Fitting a minibinder to a bacterial OB-fold protein

The site on this OB-fold domain-containing protein from Moraxellaceae poses a mixed chemical problem. Its strands and loops carry positively charged lysines and arginines, interspersed with a tyrosine, small polar groups and aliphatic side chains. A binder has to accommodate charged and greasy surfaces side by side.

The target sequence: MKSFATLVLASGLSIAGFSYAQPVNQSALAPTTIVSVKDALGYKDNTPVKLQGQVVKSLGDEKYQFRDRTGYITVDIDDELWQGRPVSPTTQLTLIGEVDIDYKPTKRVEIDVDQIQF

The starting minibinder, 76 residues long: QDPDLFDEEAFNLYHNIIEKLYSKGLSEDAHKYLLSVLKENPGDPAVKFAVDSLAREFFVDDPEYVKEIEEIIESQ

The two are predicted to dock like this:
């Protein structure tokens, strides 16, 4: 199994203060801490985020309405990331991506999703 | 818990209206609309939840609008 190395392991188990003594950059390629939708709506452009909640509606153009217990946010999820899996609006998903604040044609907050964890 | 915070039909209605107003550059009208929604539904958890999210999504360049909405929500 591989594994590898890891990196050691993103699980935060650490020793004392726990569990944050992860190897530097173990999470540099992906965020490890789940943040709320409400907080993500206030982040700066390009901030990496990890959200946990439900995708509740398709908005067209690979955009979806996502929510958790703190709010709703629009997410952009390329079709291939779904892996052909049907997902109900009640299924808890974890989304990894970054904040995208750009003109479309109006400036608004969205998340560009890079990975879904089912 | 989730049912009390989620009124999908209401959220979708508000979202569609705000999106259209913002696409026409009518940010002040969008703000007034969300204020009217709060006034017509005082204390409703699902309405407060929806309006707070919409304000934060759209009023990126209008932080005073977000602040006013937060203050009203906190007073209800």
């Amino acid at each position: 199994m591989k594994s590898f190395a890891t990196l050691v392991l993103a699980s935060g188990l650490s020793i004392a203060g726990f569990s944050y003594a992860q190897p530097v950059n173990q999470s540099a390629l992906a965020p490890t801490t789940i943040v709320s939708v409400k907080d993500a709506l206030g982040y700066k452009d390009n901030t990496p985020v990890k959200l946990q909640g439900q995708v509740v509606k398709s908005l067209g153009d690979e955009k979806y309405q996502f929510r958790d217990r703190t709010g709703y946010i629009t997410v952009d999820i390329d079709d291939e990331l779904w892996q052909g899996r049907p997902v109900s609006p009640t299924t808890q998903l974890t989304l990894i991506g970054e904040v995208d604040i750009d003109y479309k044609p109006t400036k608004r907050v969205e998340i560009d999703v890079d990975q879904i964890q089912f | 818990q989730d049912p009390d915070l989620f009124d999908e039909e209401a959220f979708n209605l508000y979202h569609n209206i705000i999106e259209k107003l913002y696409s026409k550059g009518l940010s002040e009208d969008a703000h007034k609309y969300l204020l009217s929604v709060l006034k017509e539904n005082p204390g409703d958890p699902a309405v407060k939840f929806a309006v707070d999210s919409l304000a934060r999504e759209f009023f990126v360049d209008d932080p005073e609008y977000v602040k006013e909405i937060e203050e009203i929500i906190e007073s209800q």

All structures and binding effects described here are computed, not measured. Each mutant is compared with its parent, the best design so far, and every substitution is in the binder.

What does E8F do? Glu8, in the binder's first helix, rests against target Val56 and forms a salt bridge with target Arg67.

Result: Predicted affinity falls sharply, and the complex cannot be modelled reliably. Losing a charge partner for Arg67 may contribute. The starting design remains the parent.

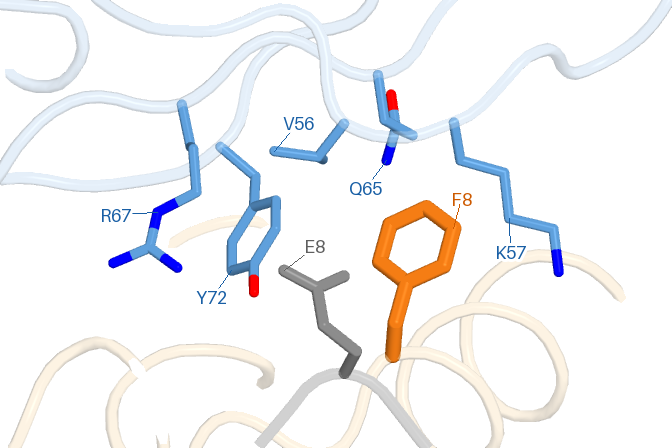
E8F near target Val56, Arg67 and Tyr72, with the old side chain in gray, the new one in orange and target residues in blue. These views use one predicted model apiece and draw its polar contacts as dashes; some don't hold up in repeat predictions, and the text doesn't count them.

How does E8Y/E57Q fare? Besides Glu8, this changes Glu57 in helix 3, which pairs with target Arg108, hydrogen bonds to Thr74 and makes a backbone-to-backbone hydrogen bond with Val109.

Result: The mutant comes out behind in the prediction. Tyr8 touches target Val56 and Tyr72 and hydrogen bonds to Arg67, while Gln57 keeps both hydrogen bonds and meets target Leu41. Two salt bridges disappear, but their costs cannot be separated.

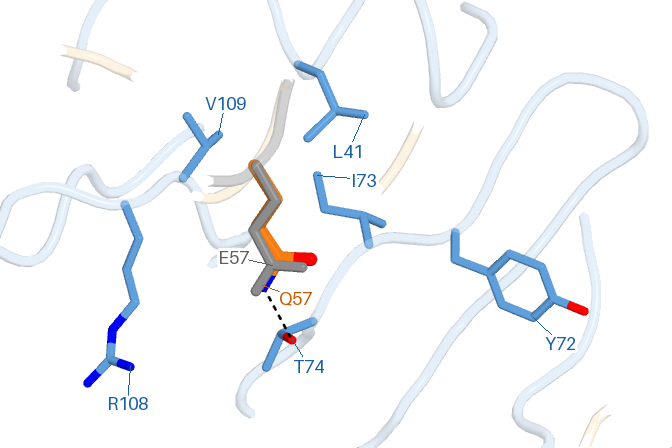
E57Q beside target Leu41, Thr74, Arg108 and Val109.

What about Q1V/F6W/R56K? In the binder's opening loop, Gln1 touches target Arg69 and Phe6 touches Arg67. Arg56, in helix 3, lies against target Leu41 and the similarly charged Lys38.

Result: The combination is computed to be highly unfavorable. No dependable binding geometry emerges to show which substitution is responsible.

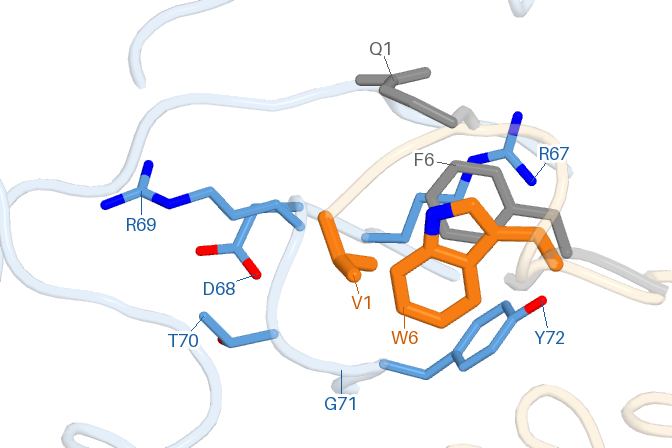
F6W and Q1V near target Arg67, Arg69 and Tyr72.

What follows from F11L? The ring of Phe11, in helix 1, sits against target Gln65 and Tyr72.

Result: This is predicted to diminish binding greatly, leaving the binder's placement uncertain. Leucine is also hydrophobic, so the ring's reach or flat shape probably matters.

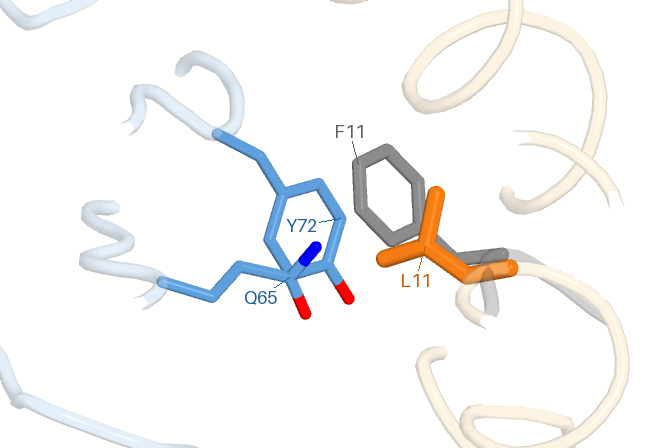
F11L beside target Gln65 and Tyr72.

How does the site respond to F49W? Phe49, in helix 3, contacts the target stretch from Arg69 through Tyr72.

Result: Predicted affinity falls steeply, and no convincing complex forms in the model. The larger tryptophan ring may be too bulky for this surface.

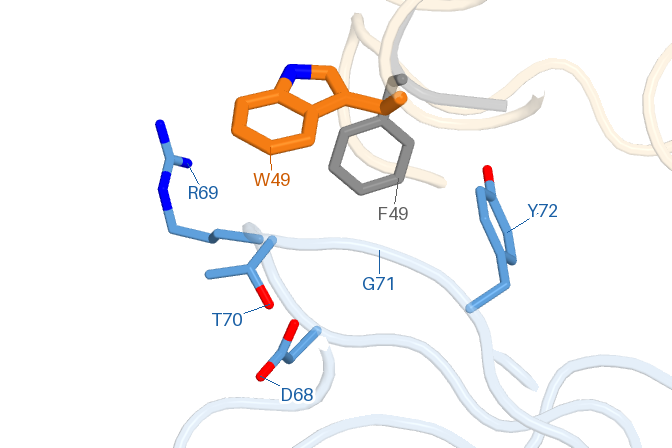
F49W alongside target Asp68 through Tyr72.

Does D52N make a difference? Asp52, in helix 3, only grazes target Lys38.

Result: It is predicted to be very harmful. Asn52 still grazes Lys38, and binder Gln1 loses contact with target Arg69. The contacts do not explain so large an effect, though weaker long-range attraction to a positive site is possible.

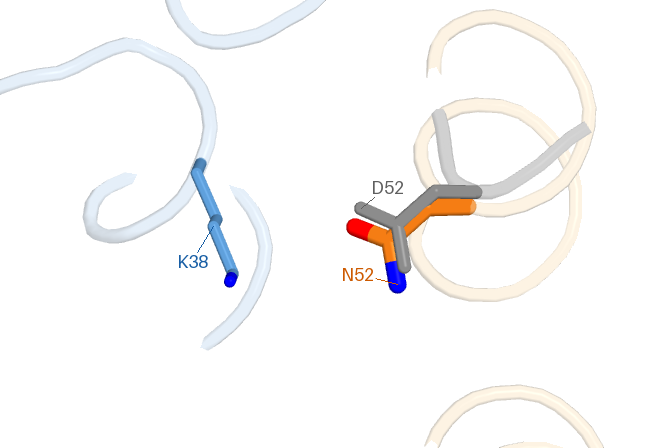
D52N near target Lys38.

And D61N? Asp61, in the loop after helix 3, forms a salt bridge with target Lys107.

Result: The substitution is computed to be unfavorable. Asn61 still touches Lys107 but cannot pair with its charge. A new hydrogen bond from binder Tyr22 to that lysine's backbone apparently fails to compensate.

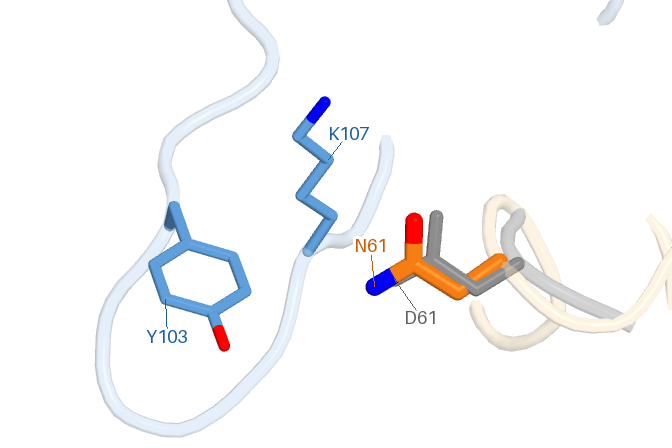
D61N near target Tyr103 and Lys107.

What happens with E8R/F11M? These helix 1 substitutions replace the acid paired with target Arg67 and the ring against target Gln65 and Tyr72.

Result: Predicted affinity falls. Met11 keeps both neighbors, while Arg8 retains only Val56. Binder His15 and Tyr22 gain contacts, but Asn12 loses its hydrogen bond to target Gln65. Putting a positive charge near Arg67 is one plausible cost.

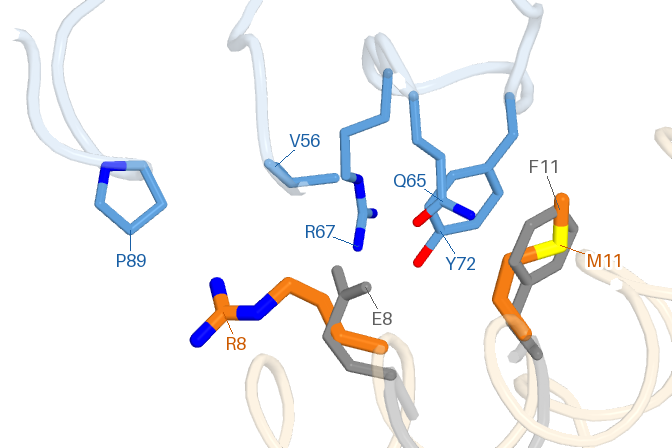
E8R/F11M near target Val56, Gln65, Arg67 and Tyr72.

Where does F6T/N12F land? Phe6 leans on target Arg67, and Asn12, in helix 1, touches target Lys57 and hydrogen bonds to Gln65.

Result: It comes out behind in the prediction. Thr6 makes no lasting contact, and Phe12 reaches target Lys57 and Leu59 but gives up the hydrogen bond. Either loss could outweigh the added packing.

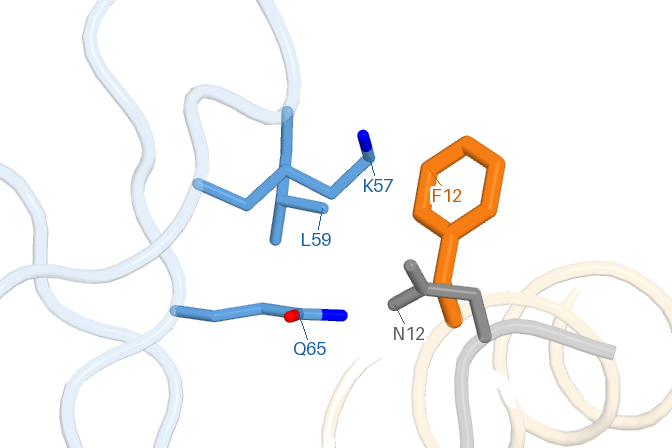
N12F among target Lys57, Leu59 and Gln65.

What is the effect of E19D/E57Y/V60E? Glu19 in helix 1 and Glu57 both pair with target Arg108. Val60, in the loop after helix 3, nestles against target Ile101, Lys107 and Arg108.

Result: The trio is predicted to be severely harmful, with no trustworthy bound structure. Shortening one acid, removing another and charging a hydrophobic contact could each contribute.

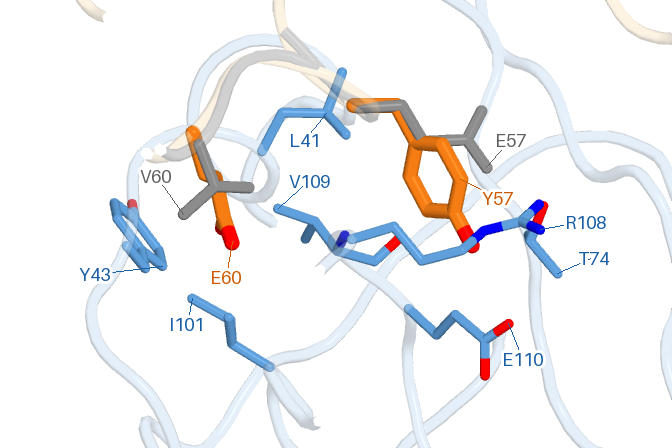
E57Y and V60E laid onto the parent's pose, near target Thr74, Ile101 and Arg108.

How about S53D/E57D, both in helix 3? Ser53 touches target Tyr72 and hydrogen bonds to its backbone, while Glu57 links to target Thr74, Arg108 and Val109.

Result: This mutant comes out far behind in the prediction, and its docking is unresolved. A carboxylate may fit poorly so near the target backbone, or the shorter Asp57 may lack reach.

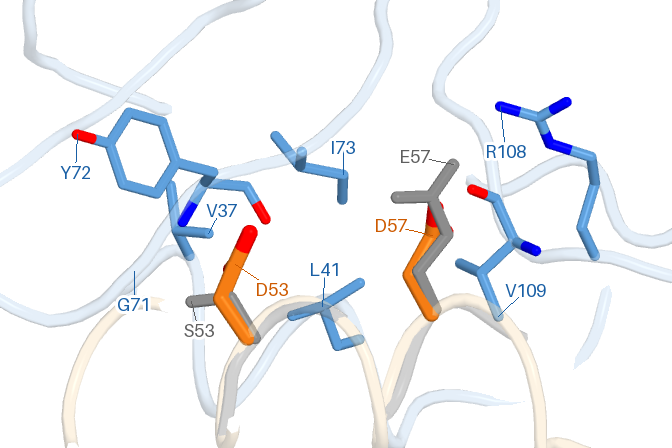
S53D/E57D laid onto the parent's pose, near target Leu41, Tyr72 and Arg108.

What comes of D2Y/F58Q? Asp2, in the opening loop, pairs with target Arg69, and Phe58, in helix 3, lies against target Arg108.

Result: The pair is predicted to diminish binding drastically. The new contacts are uncertain, but both an acid and an aromatic ring can suit an arginine, so either replacement may be costly.

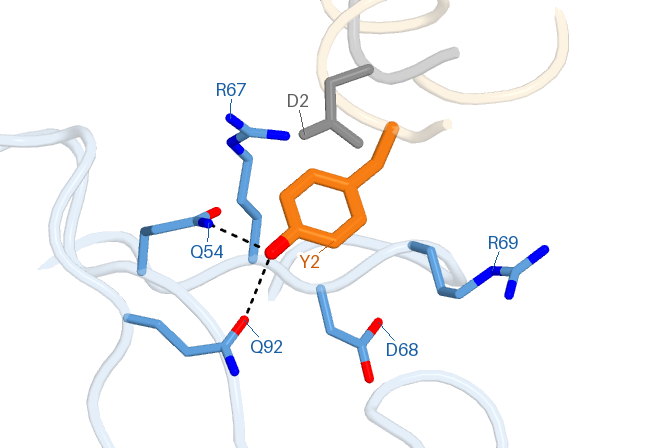
D2Y near target Arg67, Asp68 and Arg69.

What does F11R/F58E/D61Q bring? Phe11 contacts target Gln65 and Tyr72, Phe58 contacts Arg108, and Asp61 pairs with Lys107.

Result: The set is computed to be strongly unfavorable and yields no reliable arrangement. Removing two rings and a salt bridge together probably sacrifices too much. The parent is still the starting design.

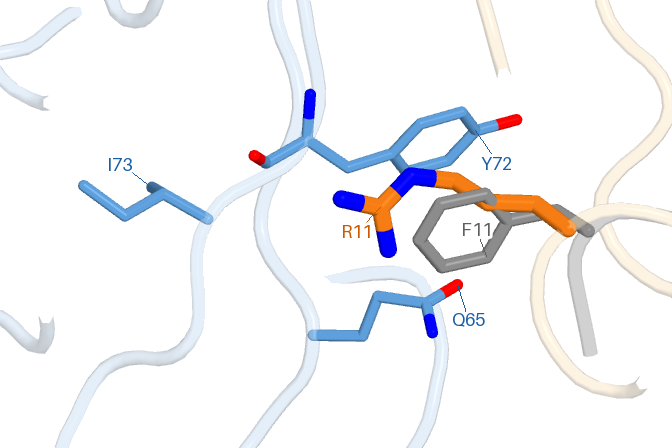
F11R laid onto the parent's pose, near target Gln65, Tyr72 and Ile73.

How does F49I fare? It puts a branched aliphatic side chain in place of the helix 3 ring that touches target Arg69 through Tyr72.

Result: Predicted affinity rises sharply, and this mutant becomes the parent. Ile49 contacts only Tyr72, while binder Phe6 gains contacts with target Asp68 and Tyr72. Considered with F49W, this suggests that less bulk here lets neighboring groups settle in. Binder Gln1 loses its contact with Arg69, so that contact seems dispensable.

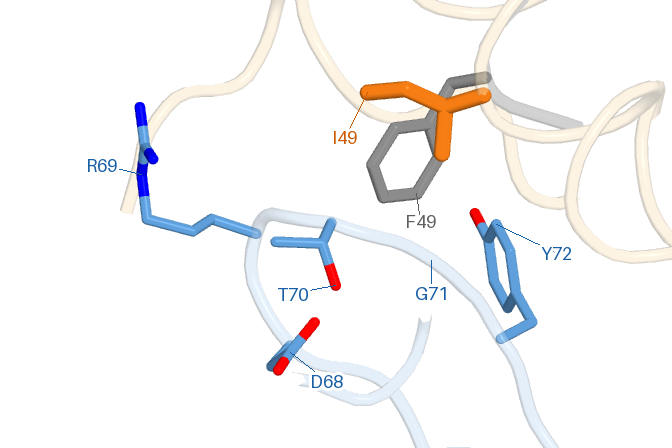
F49I alongside target Asp68 through Tyr72.

What does F11Y/E57Q do to this parent? Phe11 rests on target Gln65 and Tyr72, and Glu57 engages target Thr74, Arg108 and Val109.

Result: The pair is predicted to be helpful and is carried forward. Tyr11 preserves the ring contacts. Gln57 keeps the Val109 backbone bond but trades Thr74 and Arg108 for contact with target Leu41 and a hydrogen bond to the Tyr72 backbone, which an amide can donate. E57Q also appears in the unfavorable E8Y/E57Q, so context may matter, and neither substitution earns sole credit.

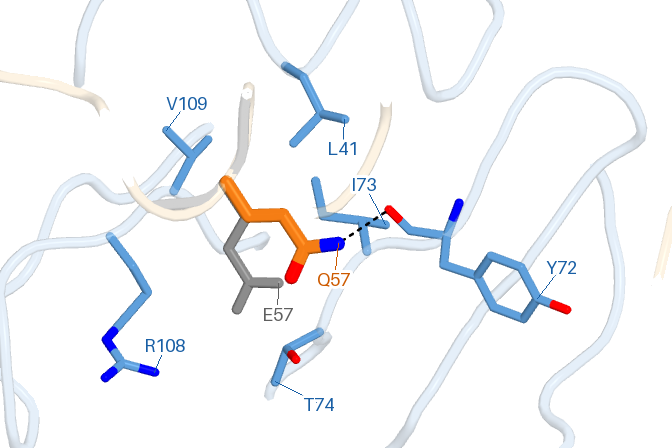
E57Q beside target Leu41, Tyr72, Arg108 and Val109.

And L5F/E8D/Y22F? In this parent, Leu5 in the opening loop just brushes target Arg69, and Glu8 only skims Val56, Arg67 and Tyr72. Tyr22, in helix 1, rests on target Thr106.

Result: The combination is predicted to boost binding and is kept. Asp8 sits against target Val56, forms a salt bridge with Arg67 and hydrogen bonds to Tyr72. Phe5 has no persistent contact, Phe22 stays on Thr106, and binder His15 gains target Leu59. Better placement of the shorter acid is a plausible explanation, though E8D is never tested alone.

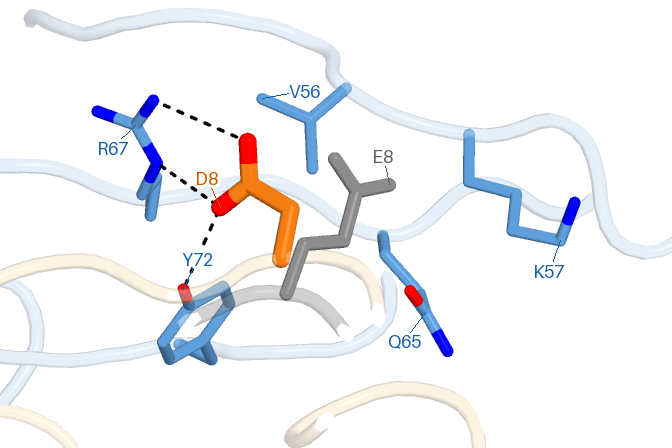
E8D near target Val56, Arg67 and Tyr72.

The best design overall carries L5F/E8D/F11Y/Y22F/F49I/E57Q. It comes out far ahead of the start in the prediction, with a confidently modelled interface.

Its sequence: QDPDFFDDEAYNLYHNIIEKLFSKGLSEDAHKYLLSVLKENPGDPAVKIAVDSLARQFFVDDPEYVKEIEEIIESQ

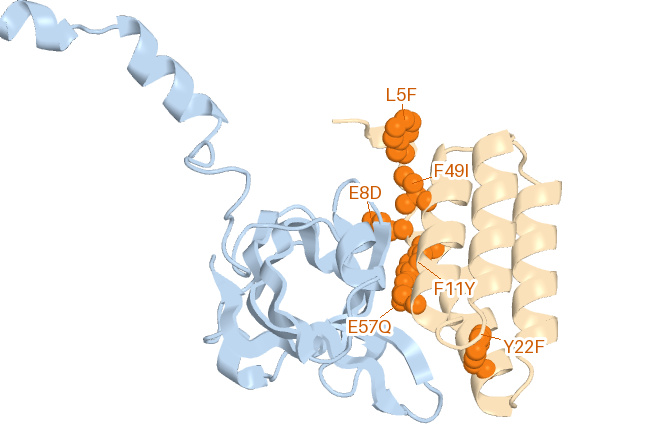
The whole final complex, with the target in pale blue, the binder in pale orange and side chains that differ from the start as orange spheres.

The predictions favor a binder that gathers around target Tyr72, with aromatic rings at binder positions 6 and 11, a compact isoleucine at 49, and Ser53 and Gln57 hydrogen bonding to the tyrosine's backbone. Around that center, they favor acids facing the target's positive charges: Asp2 with Arg69, Asp8 with Arg67, Glu19 with Arg108 and Asp61 with Lys107. Binder Asn12 adds a hydrogen bond, and Phe22, Phe58 and Val60 supply nonpolar contact, although these positions, like several others, are only tested in combination.

The clearest things to avoid, according to the predictions, are phenylalanine at 8, leucine at 11, tryptophan at 49 and neutralizing Asp52 or Asp61 to asparagine. Not every contact needs preserving: the favored design gives up a salt bridge at 57 and touches less of the target at 49, while more of its side chains meet at target Tyr72.